Side-chain replacements in a minibinder against a YbjN domain-containing protein

The target, a YbjN domain-containing protein from Selenomonas, is represented by this sequence: MPKKSKGVESNEKALKFQEFLMENNIDVFSTESVEDDYSTVIFRSRIEAKGQILPMAILIDTSIFTVIRTQIITGITEEKRSSLKDYLNELNTQYKIFKYYLRDDGTVYLDICLPFVDETFDSKMIQLMLSVLVQHLEAVYEDIMAHIWHKEK

The starting design is an 84-residue minibinder: MASPEERLKRIIREFAEKNGVDAEKAIGAVMGEKRKEGIKRFAADAKKKGKKGKPLLIELLSQLQKLRKTDPELFEYAKSQLKK

A model of the two together, with the target as the first chain:
Amino acid sequence: MPKKSKGVESNEKALKFQEFLMENNIDVFSTESVEDDYSTVIFRSRIEAKGQILPMAILIDTSIFTVIRTQIITGITEEKRSSLKDYLNELNTQYKIFKYYLRDDGTVYLDICLPFVDETFDSKMIQLMLSVLVQHLEAVYEDIMAHIWHKEK
Amino acid sequence: MASPEERLKRIIREFAEKNGVDAEKAIGAVMGEKRKEGIKRFAADAKKKGKKGKPLLIELLSQLQKLRKTDPELFEYAKSQLKK
Repeated sequence: MPKKSKGVESNEKALKFQEFLMENNIDVFSTESVEDDYSTVIFRSRIEAKGQILPMAILIDTSIFTVIRTQIITGITEEKRSSLKDYLNELNTQYKIFKYYLRDDGTVYLDICLPFVDETFDSKMIQLMLSVLVQHLEAVYEDIMAHIWHKEK
Repeated sequence: MASPEERLKRIIREFAEKNGVDAEKAIGAVMGEKRKEGIKRFAADAKKKGKKGKPLLIELLSQLQKLRKTDPELFEYAKSQLKK
């Protein structure tokens, strides 16, 4: 991506999303602006699936990509990493829009990435994808946890 | 007792003063008759002052969102201004 001078880039998508939240009485998000090259704004909340409360964030920046990131589980030990990575790869082949991954710190994340240019940014699509995310996790969360705690190699 | 308009303007002015940006332009960005133009003027002026105007506006709006629980009347007034 081309470099931009500090203070030139503006994040109109994040402003539109904040206005959408107010207009629809959605007050479950905290908002943080990041000092970075892409003027990232992080909208933080939580989702509930199968009685579990999972941290979630919506990352909107000046790129064409908006990311919905959910923290699935933390504390994955070294011995479980290889089997879990194979399982996550299998999950990733089953779905069109979900990206599961395990970070070095032992945390599994699930990302949804939505492409928007400024003219096509759609806060309602983000809201729809949050519903899709919840429905998905309702269907698979217990299976994921059963795999992790089954302790097979 | 101050009107919702006066109370909202006071909140916006206090935010603007704390953050080193123009209060009247911030009011225009939230409450102005032509909000798109108001937002542009606010952002341009903030840039001249070395500030990132739209991130500050987002922060201001998120603070106003919290009024839904503490001052519902003022929250509804603020929401009505965004629809202009």

The site centres on a target helix carrying Leu15, Gln18, Glu19 and Met22, with polar loops at either end and strand residues alongside. The binder meets it mainly through helix 4, flanked by helices 3 and 5. Every structure described, and every gain, loss or lack of change, is estimated by computation rather than measured. Each mutant is made from, and compared with, the running best.

The mutant K54E/Q65A is predicted to be tolerated, with no clear change. Binder Glu54 trades a salt bridge with target Glu12 for a like-charge approach, but gains a hydrogen bond to the backbone of target Asn11. Binder Ala65 still touches target Met22 but loses Asp27 and the bond to the Ile26 backbone. Gains and losses may offset each other, and the starting design stays.

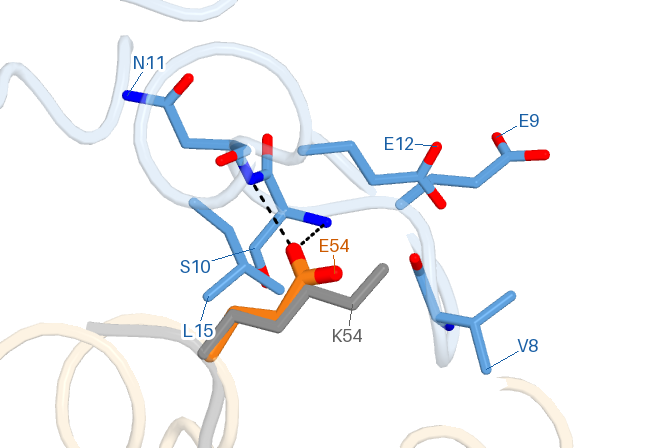
K54E near target Ser10, Asn11 and Glu12, with the old side chain gray, the new one orange and target residues blue. Throughout, dashed lines are the polar contacts of just the one model drawn; a bond that most other predictions lack is treated as absent in the text.

R35K/I39L is expected to hurt. Binder Lys35 keeps the salt bridge to target Glu19, and binder Leu39 rests against target Leu15 as isoleucine does, so the contacts do not explain the loss.

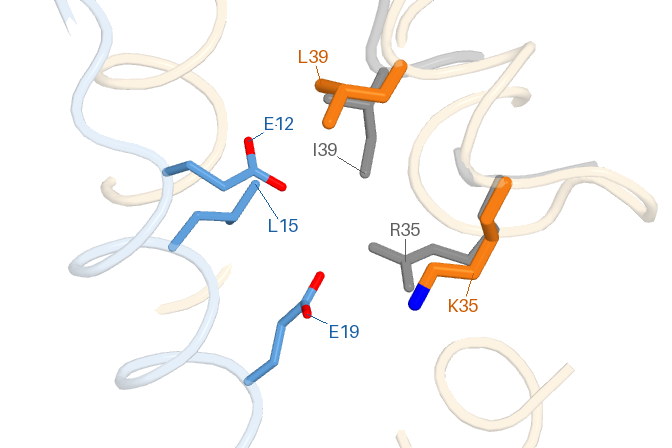
R35K and I39L with target Glu12, Leu15 and Glu19.

The pair L61F/R68K is predicted to be damaging. In the running best, Leu61 lies against target Gln18 and Met22, while Arg68 touches target Asn25 and pairs with Asp27. The mutant cannot be placed reliably on the target, leaving it unclear which replacement is responsible.

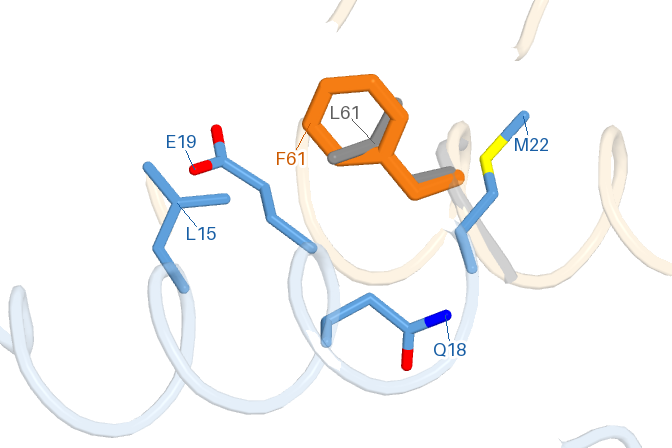
L61F among target Leu15, Gln18, Glu19 and Met22.

K51E/K54S is expected to help, and becomes the running best. Binder Ser54 gives up the salt bridge to target Glu12, stays against Ser10 and hydrogen-bonds to the Asn11 backbone, while binder Ile58 loses touch with target Gln18. Binder position 51, in a loop, makes no lasting contact in either form. A small polar side chain may suit the target loop, although the two replacements are not separated.

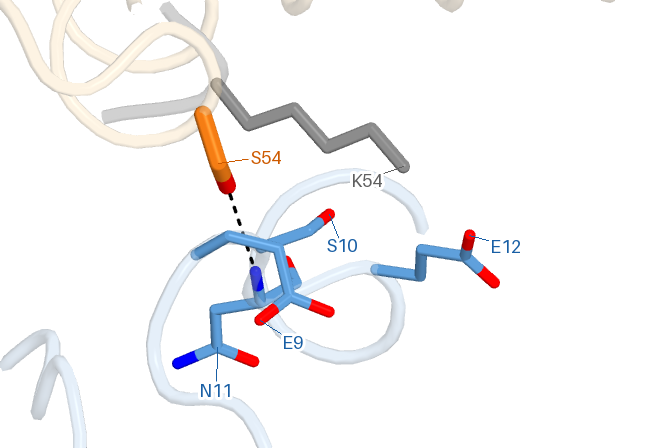
K54S beside target Glu9, Ser10, Asn11 and Glu12.

With K52M/L57P, the predicted damage is severe, and no dependable complex emerges. Binder Lys52 only grazes target Glu35, whereas binder Leu57 sits against target Leu15. Proline lacks the amide hydrogen needed within a helix, so distortion of helix 4 is a plausible cause.

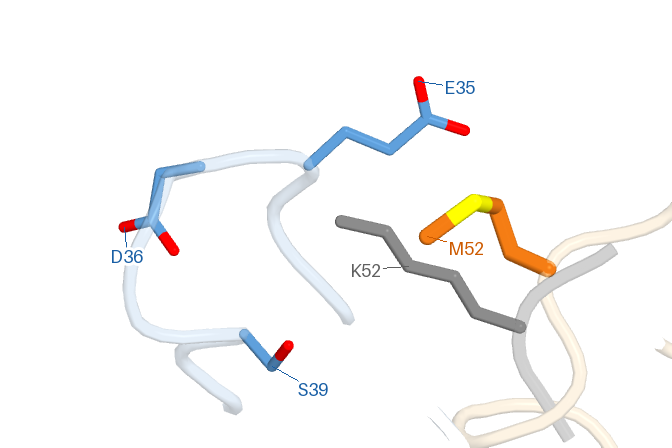
K52M near target Glu35, Asp36 and Ser39.

L57F/R68V is expected to hurt. Binder Phe57 still meets target Leu15. Binder Val68 touches target Asn25 and Asp27 but cannot supply arginine's backbone hydrogen bond to the first or salt bridge to the second. New contacts form around the start of helix 4, but binder Ile39 parts from target Leu15, and binder Lys79 from target Met22 and Glu23. Either the lost polar bonds or the altered packing could account for the result.

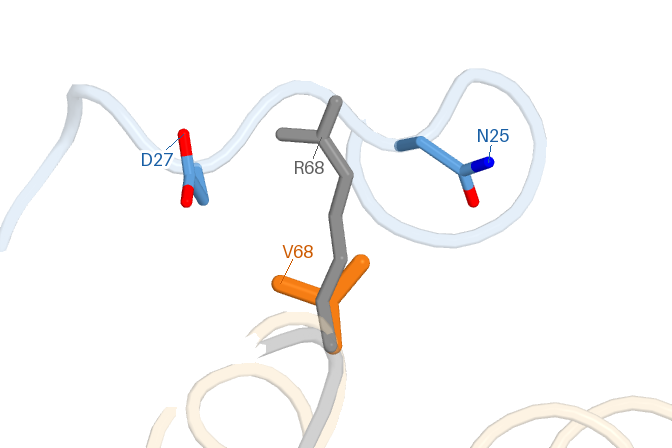
R68V with target Asn25 and Asp27.

The mutant P55D/Q63E is predicted to be advantageous and is carried forward. Where proline simply rests on target Ser33, binder Asp55 forms a hydrogen bond. Binder Ile58 now reaches target Gln18 and Thr31, and binder Ser54 settles against target Asn11. Neither residue at binder position 63 holds a steady contact, so Asp55 is the likelier contributor; aspartate also generally suits the first turn of a helix.

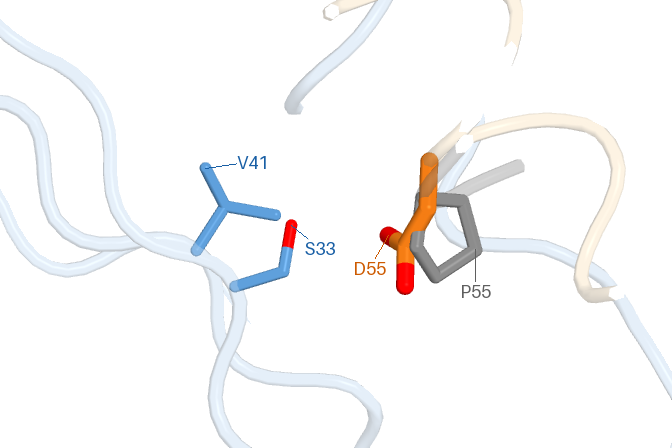
P55D with target Ser33 and Val41.

Combining S54H/S62A is expected to hurt. Binder His54 spreads onto target Glu12 and Leu15 but lacks serine's bond to the Asn11 backbone. Binder Asp55 also loses its bond to target Ser33, and binder Ile58 its contact with target Thr31, while position 62 remains marginal. The larger ring may disturb the polar fit despite touching more of the target.

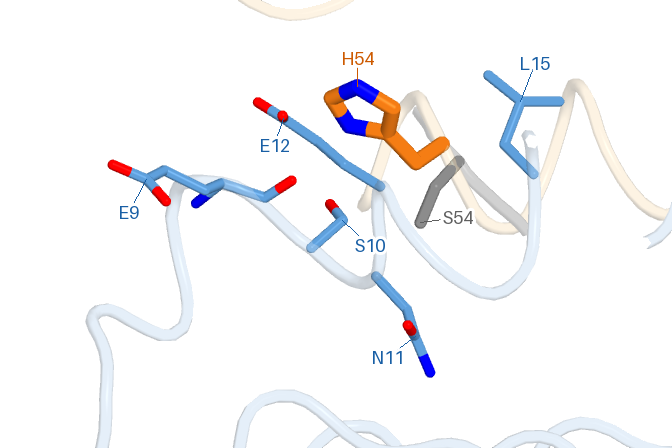
S54H beside target Ser10, Asn11, Glu12 and Leu15.

The single replacement L61Y is expected to help, and joins the running best. Binder Tyr61 keeps leucine's contacts with target Gln18, Glu19 and Met22 and extends to Leu15. Elsewhere, binder Gly53 and Ser54 gain backbone hydrogen bonds to target Ser10, and binder Leu82 reaches target Glu19. The broad ring probably covers the target helix more fully and seats its neighbours better.

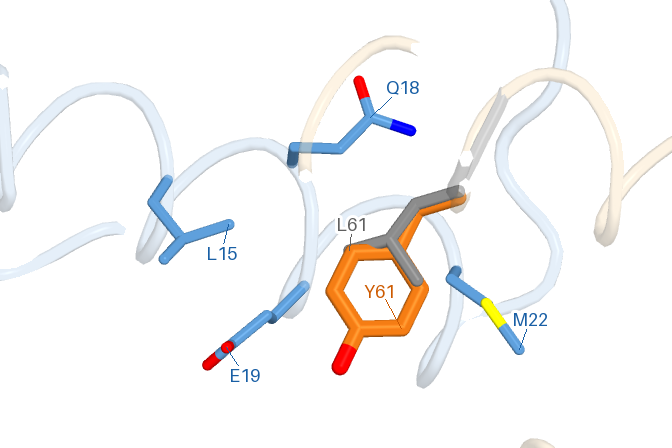
L61Y among target Leu15, Gln18, Glu19 and Met22.

S54P/D55A is predicted to be highly damaging. Binder Pro54 lies against target Val8 and Glu9, and the hydrogen bonds to target Ser10 and Asn11 disappear. Binder Ala55 only brushes target Ser33, binder Ile58 loses target Gln18 and Thr31, and binder Glu51 nears the like-charged target Glu35. Neither new side chain can hydrogen-bond, which probably loosens this end of helix 4.

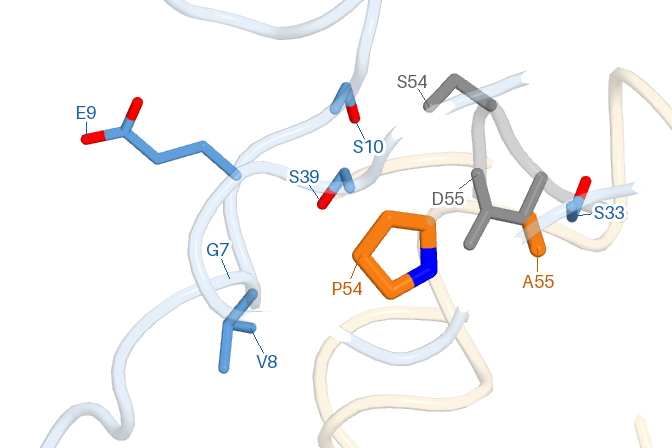
S54P and D55A, with the old binder laid onto the new pose, near target Val8, Glu9, Ser10 and Ser33.

Y61R/Q65Y is expected to hurt badly, and its position on the target is uncertain. It puts a charge where binder Tyr61 covers target Leu15 and Met22, and a bulky ring where binder Gln65 bonds to target Gln18 and the Ile26 backbone. Either could disrupt the interface.

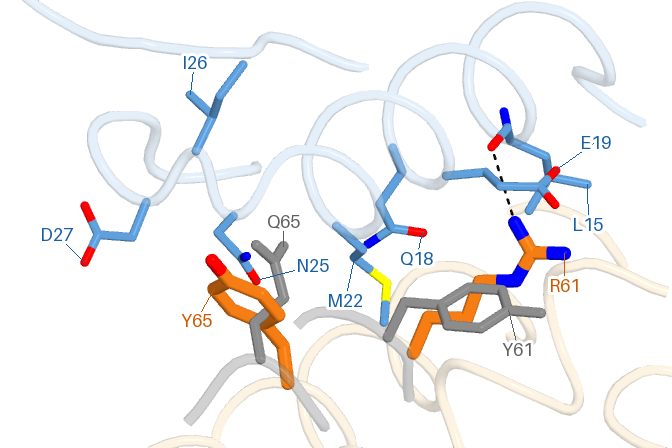
Y61R and Q65Y with target Leu15, Gln18, Met22 and Ile26.

On its own, A78I is predicted to be damaging. This helix 5 position scarcely reaches target Met22 with either side chain. However, binder Leu64 loses Met22, and binder Gln65 loses its bond to target Gln18 while gaining contact with Asp27. The added bulk appears to act indirectly, by displacing neighbours.

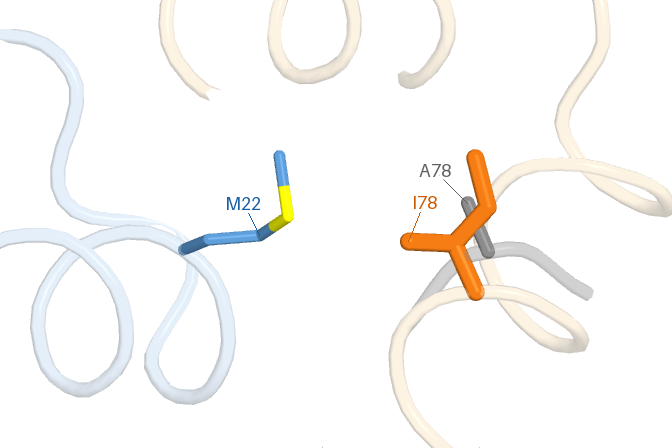
A78I near target Met22.

For L57N/I58N, the prediction is heavy damage. The original binder side chains both cover target Leu15, and Ile58 also meets target Ala14, Gln18, Thr31 and Val41. The asparagines keep some of this packing and add hydrogen bonds to target Ser10, Gln18 and nearby backbone, but the binder shifts and its own backbone bonds to Ser10 break. New polar bonds seem a poor substitute for hydrophobic packing here.

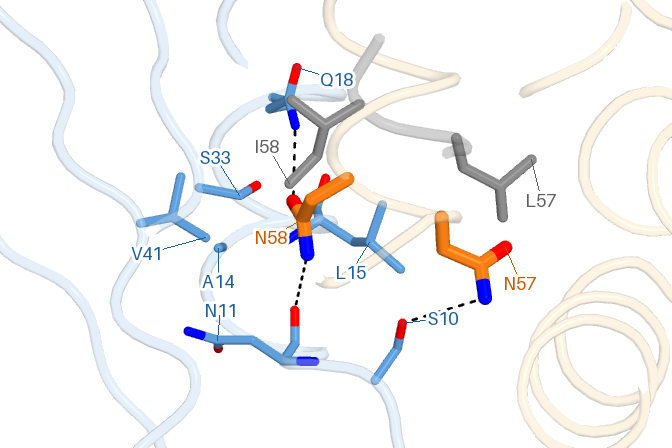
L57N and I58N with target Ser10, Ala14, Leu15, Gln18 and Val41.

L57Y alone is expected to hurt greatly. Binder Tyr57 still contacts target Leu15, yet the binder moves, and its Gly53 and Ser54 lose their backbone bonds to target Ser10. The position probably lacks room for tyrosine while those bonds are in place.

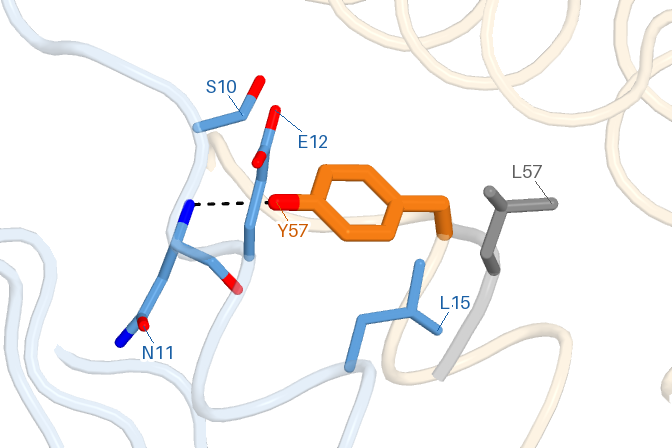
L57Y beside target Ser10, Asn11, Glu12 and Leu15.

I58S/Q65E is predicted to be very damaging, and yields no trustworthy arrangement of the two chains. Serine is probably too small and polar to fill the place of binder Ile58 among target Ala14, Leu15 and Val41. Glutamate at binder position 65 would also lose glutamine's ability to donate a side-chain hydrogen bond.

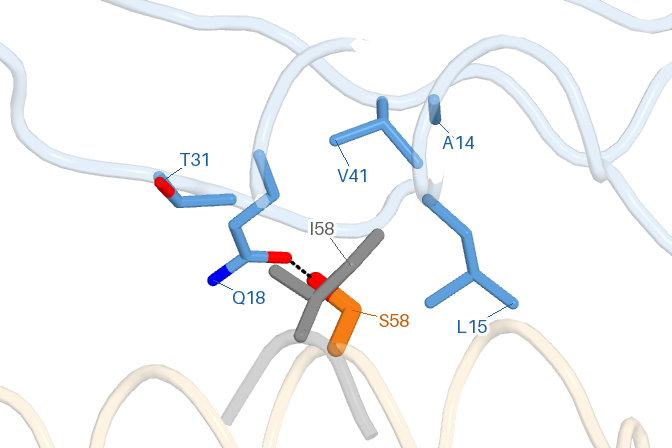
I58S among target Ala14, Leu15, Gln18, Thr31 and Val41.

The mutant I39L/D55M is expected to hurt. Binder Leu39 hardly reaches target Leu15, and binder Met55 exchanges the hydrogen bond to target Ser33 for packing against Ser33, Ser39 and Val41. Binder Lys52 gains a bond to target Ser39, but binder Ile58 loses target Thr31. Both replacements may contribute, since I39L also appears in an earlier unfavorable pair.

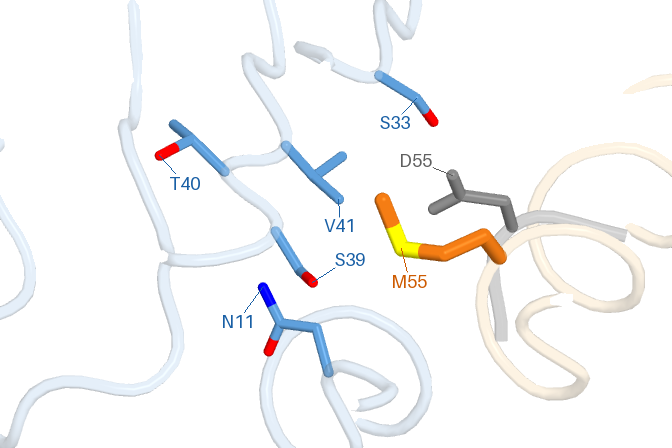
D55M near target Ser33, Ser39 and Val41.

The best design overall carries K51E/K54S/P55D/L61Y/Q63E and is predicted to be far better than the start, with a confidently modelled interface: MASPEERLKRIIREFAEKNGVDAEKAIGAVMGEKRKEGIKRFAADAKKKGEKGSDLLIELYSELQKLRKTDPELFEYAKSQLKK

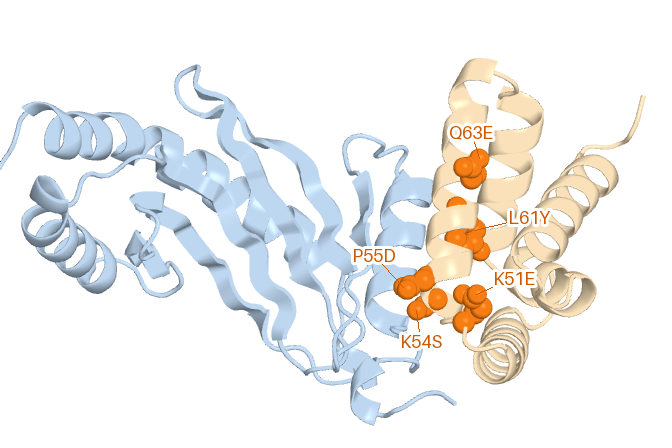
The whole final complex, with the target pale blue, the binder pale orange and side chains that differ from the start as orange spheres.

The predictions favor a binder that covers target Leu15 and Met22 with closely fitted, largely hydrophobic side chains. On the binder, this means leucine at 57, isoleucine at 58 and tyrosine at 61, supported by Ile39, Leu64, Phe75 and Leu82. Polar contacts flank this centre. At one end, short hydrogen-bonding residues are favored, with binder Ser54 on the target's Ser10 and Asn11 loop and binder Asp55 on target Ser33. At the other, binder Gln65, Arg68 and Lys79 bond around target Asn25 and Ile26, although no mutant isolates their value. Binder Arg35 and Lys47 add salt bridges to target Glu19 and Glu9.

The same predictions argue against polar side chains at binder positions 57 and 58, tyrosine at 57 and extra bulk at 78. Less directly, paired replacements count against proline at 54 or 57, arginine at 61 and nonpolar residues at 55. Extra contacts are not expected to help when they cost the packing at the centre or the hydrogen bonds at the start of helix 4.